# An antibody Fv against a UvrC-family regulator from Enterococcus faecalis

Our target was a UvrC-family transcriptional regulator from Enterococcus faecalis, or possibly one domain of it.

Target sequence: MVARKKYDHFGIEIGRWNRDNVVNKIECDCGQLANKVRGKHEFFECADCGRCYHKERGEYVIKKTI

Starting Fv: VH: QVQLQESGPGLVKPSETLSLTCTVSGGSVNDPYFHWGWIRQPPGKGLEWIGSIDHSGSTNYNPSLKSRVTISVDTSKNQFSLKMNSMTAADTAVYYCARINITLYLEDGLYVSAYNRYWGQGTLVTVSS VL: QSALTQPPSVSGAPGQRVAISCTGSSANIGDATDVHWYQQLPRTAPKLLIYGAEIRASGVPDRFSGSQSGTSASLVITGLQPEDEADYFCQSVDINTLALVFGTGTKVTVL

Predicted starting complex, target first:
Amino acid sequence: MVARKKYDHFGIEIGRWNRDNVVNKIECDCGQLANKVRGKHEFFECADCGRCYHKERGEYVIKKTI
Amino acid sequence: QVQLQESGPGLVKPSETLSLTCTVSGGSVNDPYFHWGWIRQPPGKGLEWIGSIDHSGSTNYNPSLKSRVTISVDTSKNQFSLKMNSMTAADTAVYYCARINITLYLEDGLYVSAYNRYWGQGTLVTVSS
Amino acid sequence: QSALTQPPSVSGAPGQRVAISCTGSSANIGDATDVHWYQQLPRTAPKLLIYGAEIRASGVPDRFSGSQSGTSASLVITGLQPEDEADYFCQSVDINTLALVFGTGTKVTVL
């Protein structure tokens, strides 16, 4: 399984050196970025493909929309 | 990328039915992640959402218009359509189609978001004798 | 369904800051829904400007910013430029009807 890329609010990839930075964006399965939804716990939406993600047990899981 | 284009008559007589079609290119009306919507704007006035449809044919309508609106989808032509009965002069407006990003999420309490990411250029419909 | 309330117009000189308010009810602006913003240039279709209360759409300059608190939202334009002269609409979802609800619109004039 390839690890999902994550980014801070500056768009800097979160890795070994900045592990404690807050995740603001994640790599979407479509190749674009999913942005954190304001005020929701670890919930992300990709405006390009419509996919949503929630962090569950340390992993970002696609959530169905209506 | 994704483009939407409205088509249909620009003039409708009072009491008759408006019929508009939106043709989608660069994307698919059968994509389960999006809804497809209609919005109108009377000249010099604000925007009014009419309704939307998803790939399965499930619809959602503005309650104030619901009694006379029908939205449908034709996946074989990659189109969706608006019919509005009993047109009056108050229905004179520019009509837009749009692709809607929609999110419904319940794990942290209710969250609902819908926004019109891509719009057609709009078509003026005039209701006149 | 009620429209979201916006001021009819705001104005500023080039380089100035203007703010556009958007006020609704707890059913259409609050913890359960986000406000989105559209820019409409004369005789054109609206264009998505801000979504999710604060996220700029692709290609939107960083002088545009959005915020939301309580039953209100705000669009702020800093460094106002002549091309910013347009109508601006906010929009949300009513959580009871699931209908999209637009604001009344604000004309921004650049002096």

The site spanned strands and loops, from target N35 to I66. It offered basic side chains at R38 and K40, an aromatic ring at F43, acids at E45 and D48, and small residues such as A47, C49 and G50.

Antibody residues carry a VH or VL label, and numbering runs sequentially along each chain. Every structure and outcome here was computed, and none was measured. A script chose the replacements, and each variant was built on and compared with the best design so far, the current lead.

## VH Y105→R

With VH Y105→R, the Fv was predicted to grip the target far less well. This CDR-H3 tyrosine had rested against target F43, whereas the arginine variant could not be placed reliably. Positive charge may have been unwelcome near target K40 and K63, though there were no dependable new contacts to confirm that.

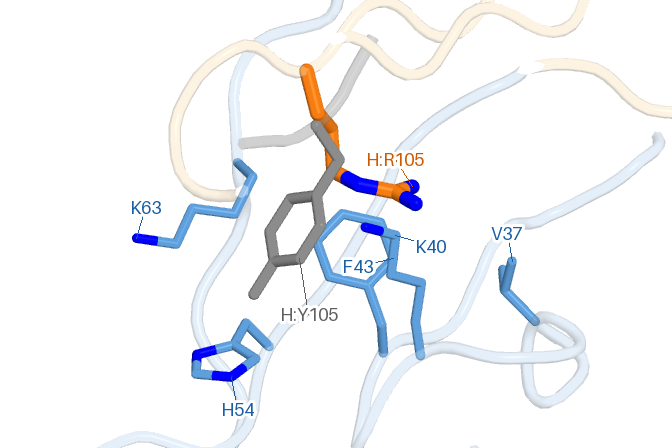
VH Y105→R near target K40, F43 and K63, with the old side chain gray, the new one orange and target residues blue. Each close-up shows one of several predicted models, with close polar atoms joined by dashes; the text counts only contacts that most of the models share.

## VH Y33→D

VH Y33→D raised a flag for a large predicted loss of affinity. In CDR-H1, the ring had lain against target G50 and R51, and with aspartate no trustworthy complex emerged. Glycine leaves its backbone open to a flat ring, and a short, charged side chain was probably a poor substitute.

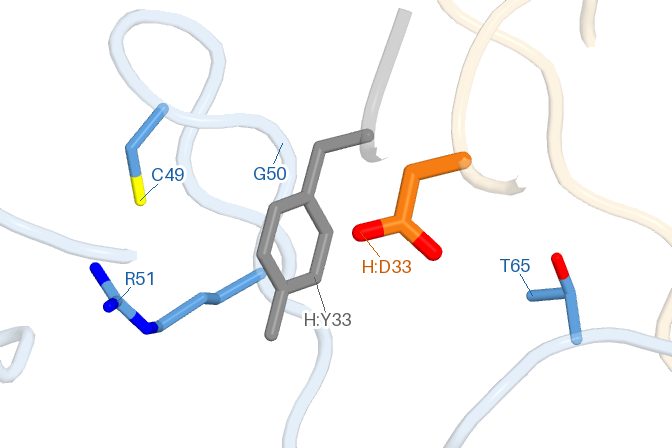
VH Y33→D beside target C49, G50, R51 and T65.

## VH Y105→V

The next change was VH Y105→V, and the computed outcome for binding was essentially no change. Valine kept the contact with target F43 and also met K40. Backbone hydrogen bonds appeared to target K40 and R38, while VH T103 left F43, and VH E107 lost both its salt bridge to target K63 and its unfavorable proximity to E56.

Set beside the arginine result, this suggested that a nonpolar surface could serve here without a ring. The starting design remained the current lead.

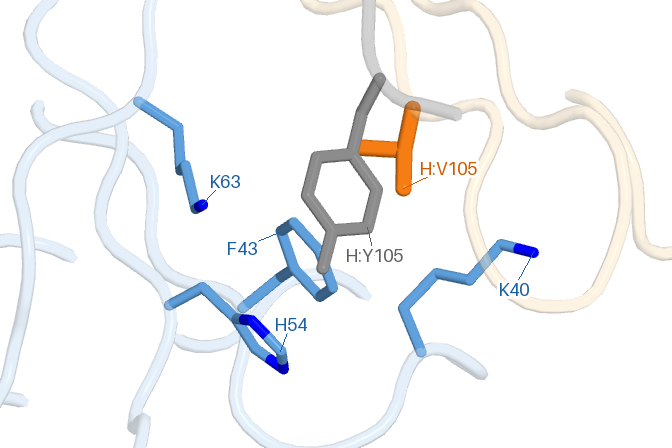
VH Y105→V among target K40, F43, H54 and K63.

## VH F34→L

With VH F34→L, the modelled grip improved. The CDR-H1 phenylalanine had pressed against target C49 and G50, which leucine only grazed. But look at CDR-H3: VH R99 and VH N101 gained hydrogen bonds to the target backbone at D48 and C46, respectively, although VH R117 lost its salt bridge to D48. Perhaps the smaller side chain let the neighboring loop settle more favorably. This variant became the current lead.

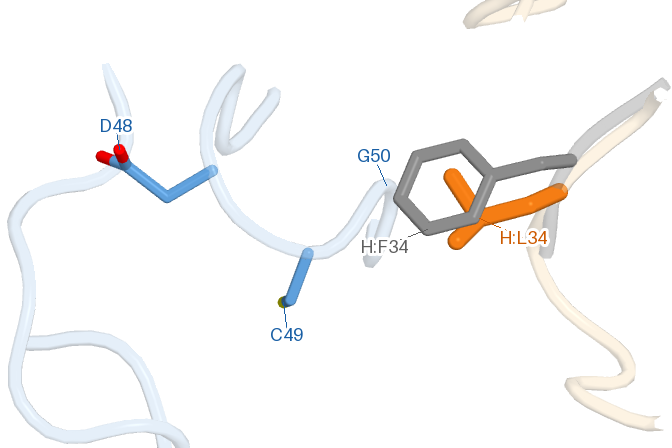
VH F34→L next to target D48, C49 and G50.

## VH L104→I/R117→E

For VH L104→I/R117→E, the flag was a steep drop in expected affinity. Both CDR-H3 positions had made only light contact, VH L104 with target I66 and VH R117 with A47 and D48. Afterward, the binding arrangement was uncertain. Repulsion between the new glutamate and target D48 was plausible, but neither replacement was tested alone, and neither was kept.

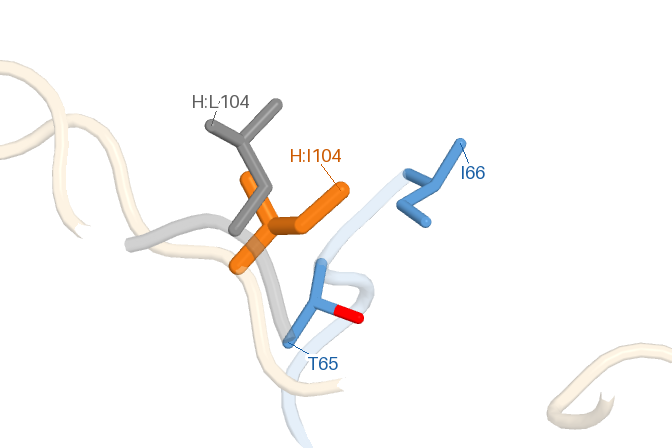
VH L104→I near target T65 and I66, with the variant laid onto the earlier design's pose.

## VH R117→L

The Fv then received VH R117→L, and the predicted result was better binding. Arginine had skimmed target A47 and D48, and leucine skimmed only A47. Elsewhere, VH L34 closed onto target C49, while VH T103 and the backbone of VH L104 engaged T65. Some contacts with target K40 disappeared, as did the hydrogen bond to C46.

With its salt bridge already gone, the arginine may have had little to offer, and the benefit looked indirect. The current lead now carried VH F34→L/R117→L.

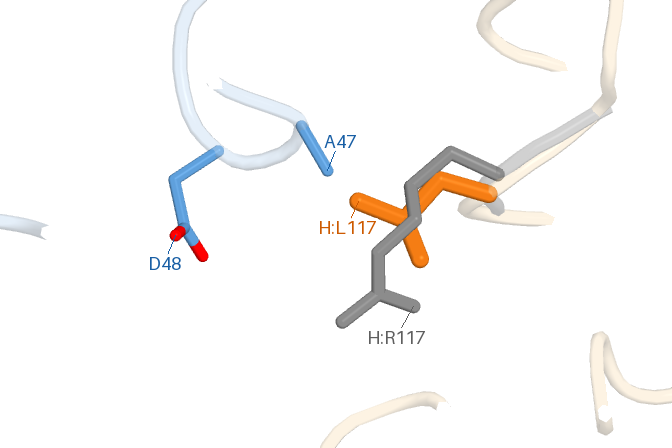
VH R117→L beside target A47 and D48.

## VL E54→D

With VL E54→D, the Fv was expected to hold on about as well as before. Both acids merely brushed target R38 from CDR-L2. Shortening a peripheral side chain while preserving its charge apparently mattered little, and the glutamate stayed.

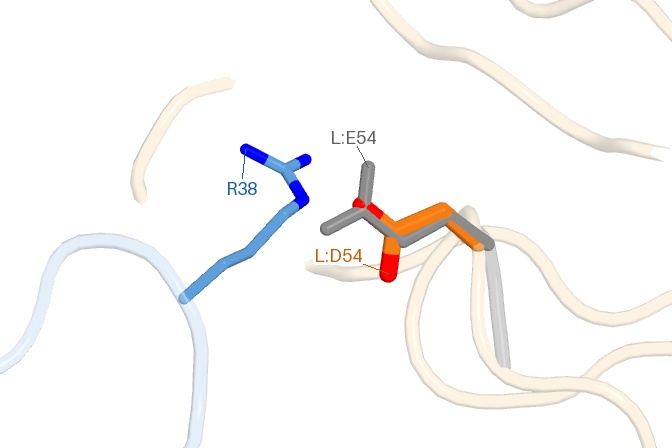
VL E54→D near target R38.

## VH T103→Q

The flag on VH T103→Q was a possible loss of affinity in the model. This CDR-H3 threonine had nestled against target F43, C52 and T65. Glutamine retained C52 and hydrogen-bonded to E45, but gave up F43 and T65, while VH Y105 picked up target K40. So a new hydrogen bond was no guarantee of progress, and a compact, branched side chain may simply have fitted better. The current lead stood.

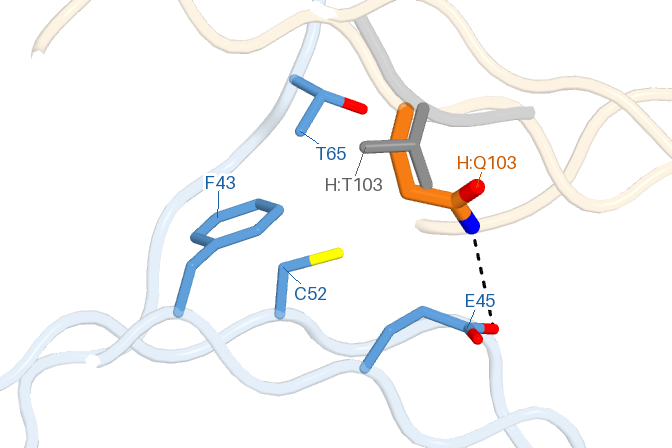
VH T103→Q among target F43, E45, C52 and T65.

## VL Y51→N

A change came in the framework, VL Y51→N, and computed binding declined. Tyrosine had hydrogen-bonded to target N35 and leaned on A47, whereas asparagine scarcely reached E45 and A47. It was presumably too short to do either of the tyrosine's jobs. VH L34 also slipped off target C49, and VH T103 replaced VH N101 as a hydrogen-bond partner of target E45. The tyrosine was retained.

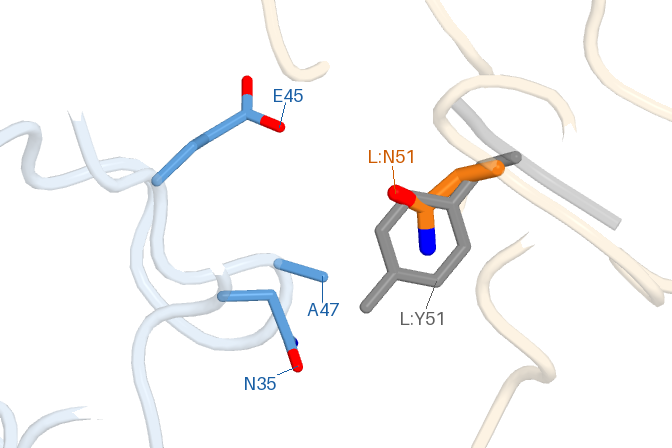
VL Y51→N with target N35, E45 and A47.

## VH Y33→G/R99→Q

With VH Y33→G/R99→Q, the predicted grip was much weaker. VH Y33 had covered target G50, R51 and I62, and VH R99, in CDR-H3, had hydrogen-bonded to the backbone of A47 and D48. The variant had no convincing position on the target. Losing the ring, losing arginine's long hydrogen-bond donor, or both could have been responsible. The pair was discarded.

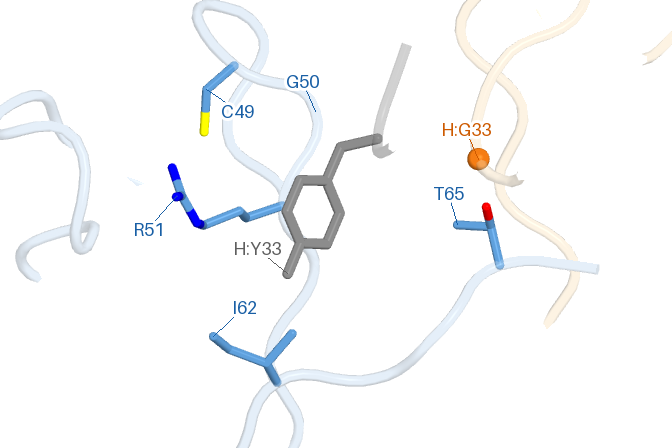
VH Y33→G near target G50, R51 and I62.

## VH Y118→R

VH Y118→R was flagged for lower predicted affinity. Neither residue at this CDR-H3 position made lasting contact with the target, so direct contacts offered no explanation. However, VH R99 lost its bond to the target A47 backbone, and target E45 again traded VH N101 for VH T103. The tyrosine may have helped to shape the loop, and it stayed.

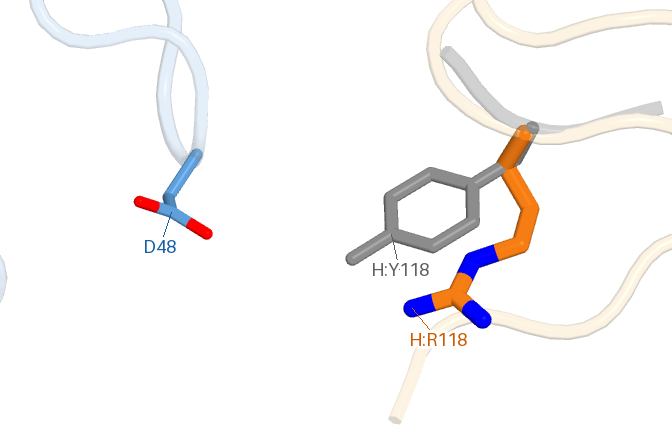
VH Y118→R with target D48.

## VH I102→F/T103→I

Neighboring CDR-H3 residues changed together in VH I102→F/T103→I, and the modelled outcome was an improvement in binding. Phenylalanine lay against target I66, as its predecessor had. VH I103 preserved threonine's contacts with target F43, C52 and T65 and added E45, although the backbone bond from VH L104 to T65 was lost.

Unlike glutamine, isoleucine branches where threonine does, and its extra nonpolar surface could have suited this patch. Still, we could not divide the credit between the replacements. Both entered the current lead.

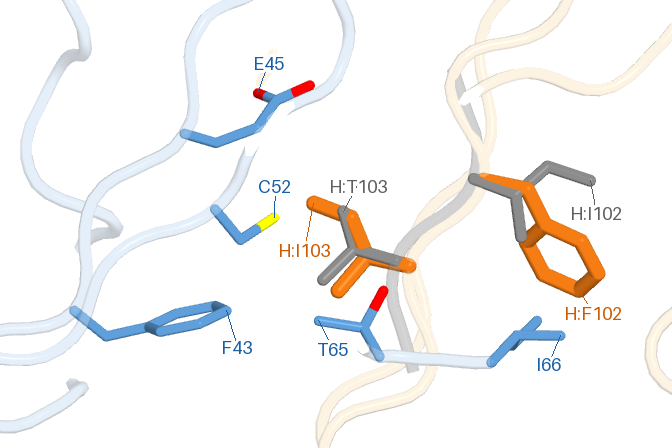
VH I102→F/T103→I against target F43, E45, C52, T65 and I66.

## VH N116→L

With VH N116→L, the computed grip stayed about the same. This CDR-H3 position had no persistent target partner before or after. VH H35 and VH F102 both lost contact with target I66, which hinted that those contacts were dispensable. The replacement was not carried forward.

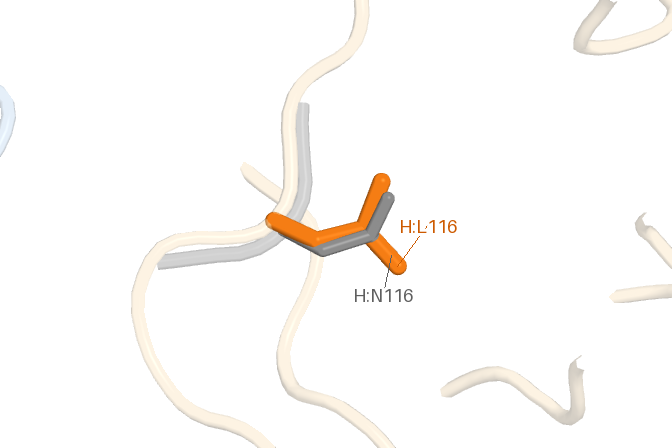
VH N116→L, with no target residue close enough to be drawn.

## VL D31→E

The flag on VL D31→E was for little or no predicted effect on affinity. The CDR-L1 aspartate had made no stable contact, and the longer glutamate just reached target K40. The charges were complementary, but the encounter was probably too glancing to matter. The current lead was unchanged.

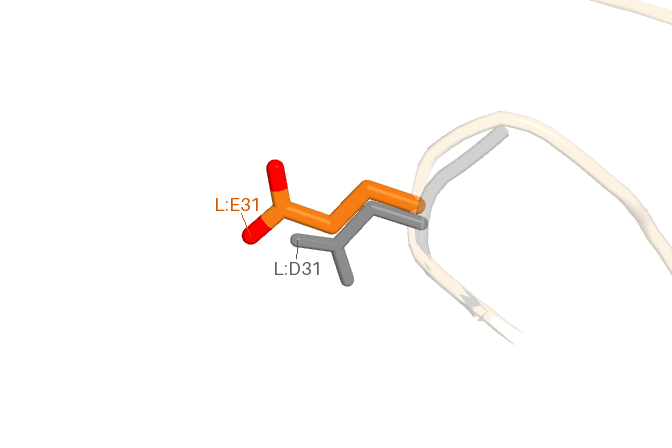
VL D31→E, with no target residue near enough to appear.

## VH N116→L/VL D31→E

Those replacements were combined as VH N116→L/VL D31→E, and expected binding again held level. VH L116, like the asparagine, found no steady partner, and VL E31 made only its faint approach to target K40. The combination revealed no hidden cooperation and was set aside.

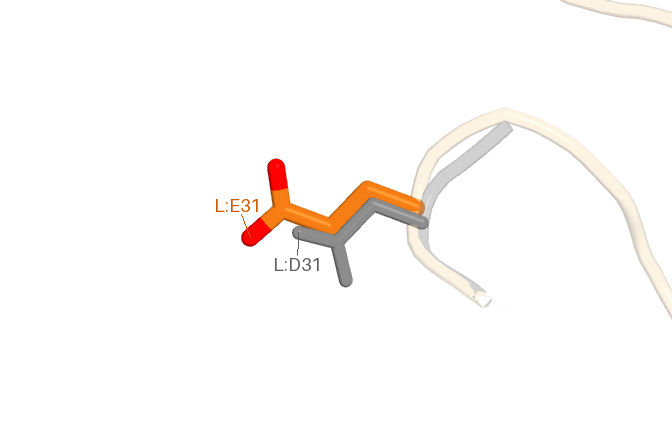
VL D31→E in the combined variant, with no target residue within drawing range.

## VH Y111→Q/Y115→H

With VH Y111→Q/Y115→H, the Fv was predicted to hold the target less well. Much survived at these CDR-H3 positions: glutamine still lay against target V37 and K40, and histidine still met A47 and hydrogen-bonded to E45. What went was the close packing of VH Y115 against E45, along with the hold of VH D108 on target K40. A new backbone bond from VH F102 to target T65 evidently did not compensate.

The larger tyrosines may have filled the interface better, though their separate contributions remained unknown. Both were kept.

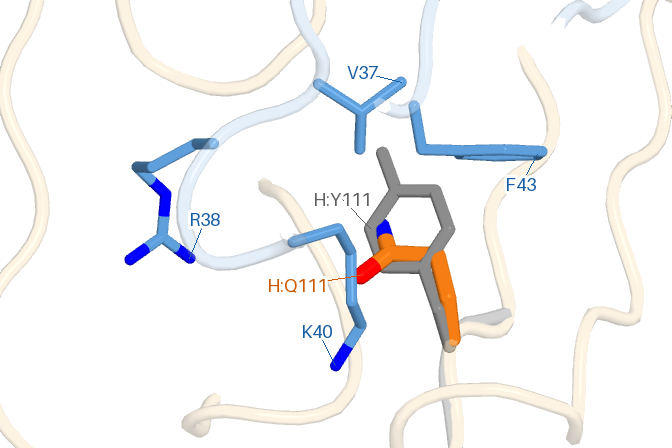
VH Y111→Q among target V37, R38, K40 and F43.

## VH R99→G/VL I55→V

Both chains changed in VH R99→G/VL I55→V, and the outcome was a large decline in computed binding. VH R99 had bonded to the target backbone at A47 and D48, while VL I55, in CDR-L2, had sat against N35. No reliable arrangement was found for the variant, and it was dropped. Both variants that removed VH R99 fared very poorly, which pointed toward that arginine, but each carried another replacement too.

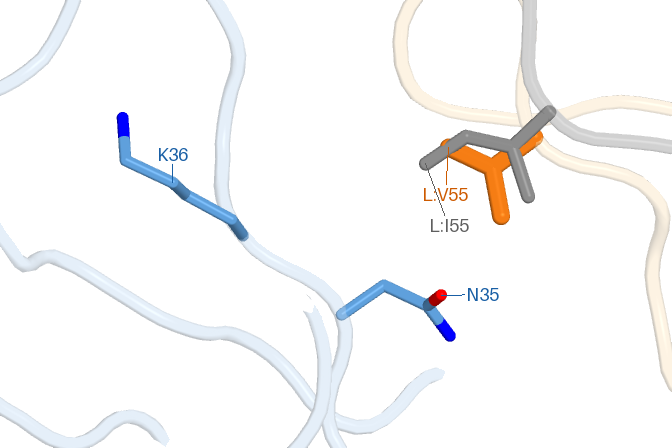
VL I55→V beside target N35 and K36.

## VH F34→L/I102→F/T103→I/R117→L

The best design overall carried VH F34→L/I102→F/T103→I/R117→L, with VL unchanged. It was predicted to bind far better than the start, and its interface was modelled with confidence.

Final Fv: VH: QVQLQESGPGLVKPSETLSLTCTVSGGSVNDPYLHWGWIRQPPGKGLEWIGSIDHSGSTNYNPSLKSRVTISVDTSKNQFSLKMNSMTAADTAVYYCARINFILYLEDGLYVSAYNLYWGQGTLVTVSS VL: QSALTQPPSVSGAPGQRVAISCTGSSANIGDATDVHWYQQLPRTAPKLLIYGAEIRASGVPDRFSGSQSGTSASLVITGLQPEDEADYFCQSVDINTLALVFGTGTKVTVL

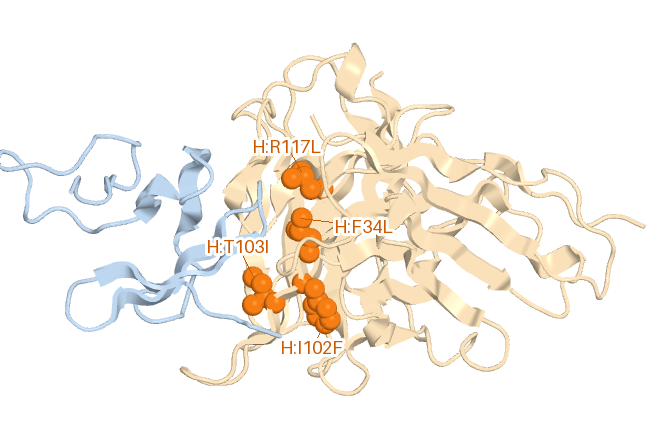
The whole final complex, with the target pale blue, the Fv pale orange and side chains that differ from the start as orange spheres.

So what did this target want from a binder? In CDR-H1, the predictions favored tyrosine at VH 33 against target G50 and R51, with the smaller leucine beside it at VH 34. Around target F43, they favored uncharged packing: tyrosine or valine at VH 105, and isoleucine at VH 103 in company with phenylalanine at VH 102. At VH 117, leucine was preferred to an arginine that had lost its salt bridge.

The favored designs also preserved a polar network, with VH R99 on the target backbone at A47 and D48, VH N101 and VH Y115 on E45, and VL Y51 on N35. VH Y111 covered target V37 and K40, and VH Y118 seemed to help indirectly. VL D34 and VL Q68 engaged target R38, although neither was varied.

The predictions argued against arginine at VH 105 or VH 118, aspartate at VH 33, glutamine at VH 103 and asparagine at VL 51. With less certainty, because the replacements came in pairs, they also argued against an acid at VH 117, removing VH R99, or shrinking the tyrosines at VH 111 and VH 115 together.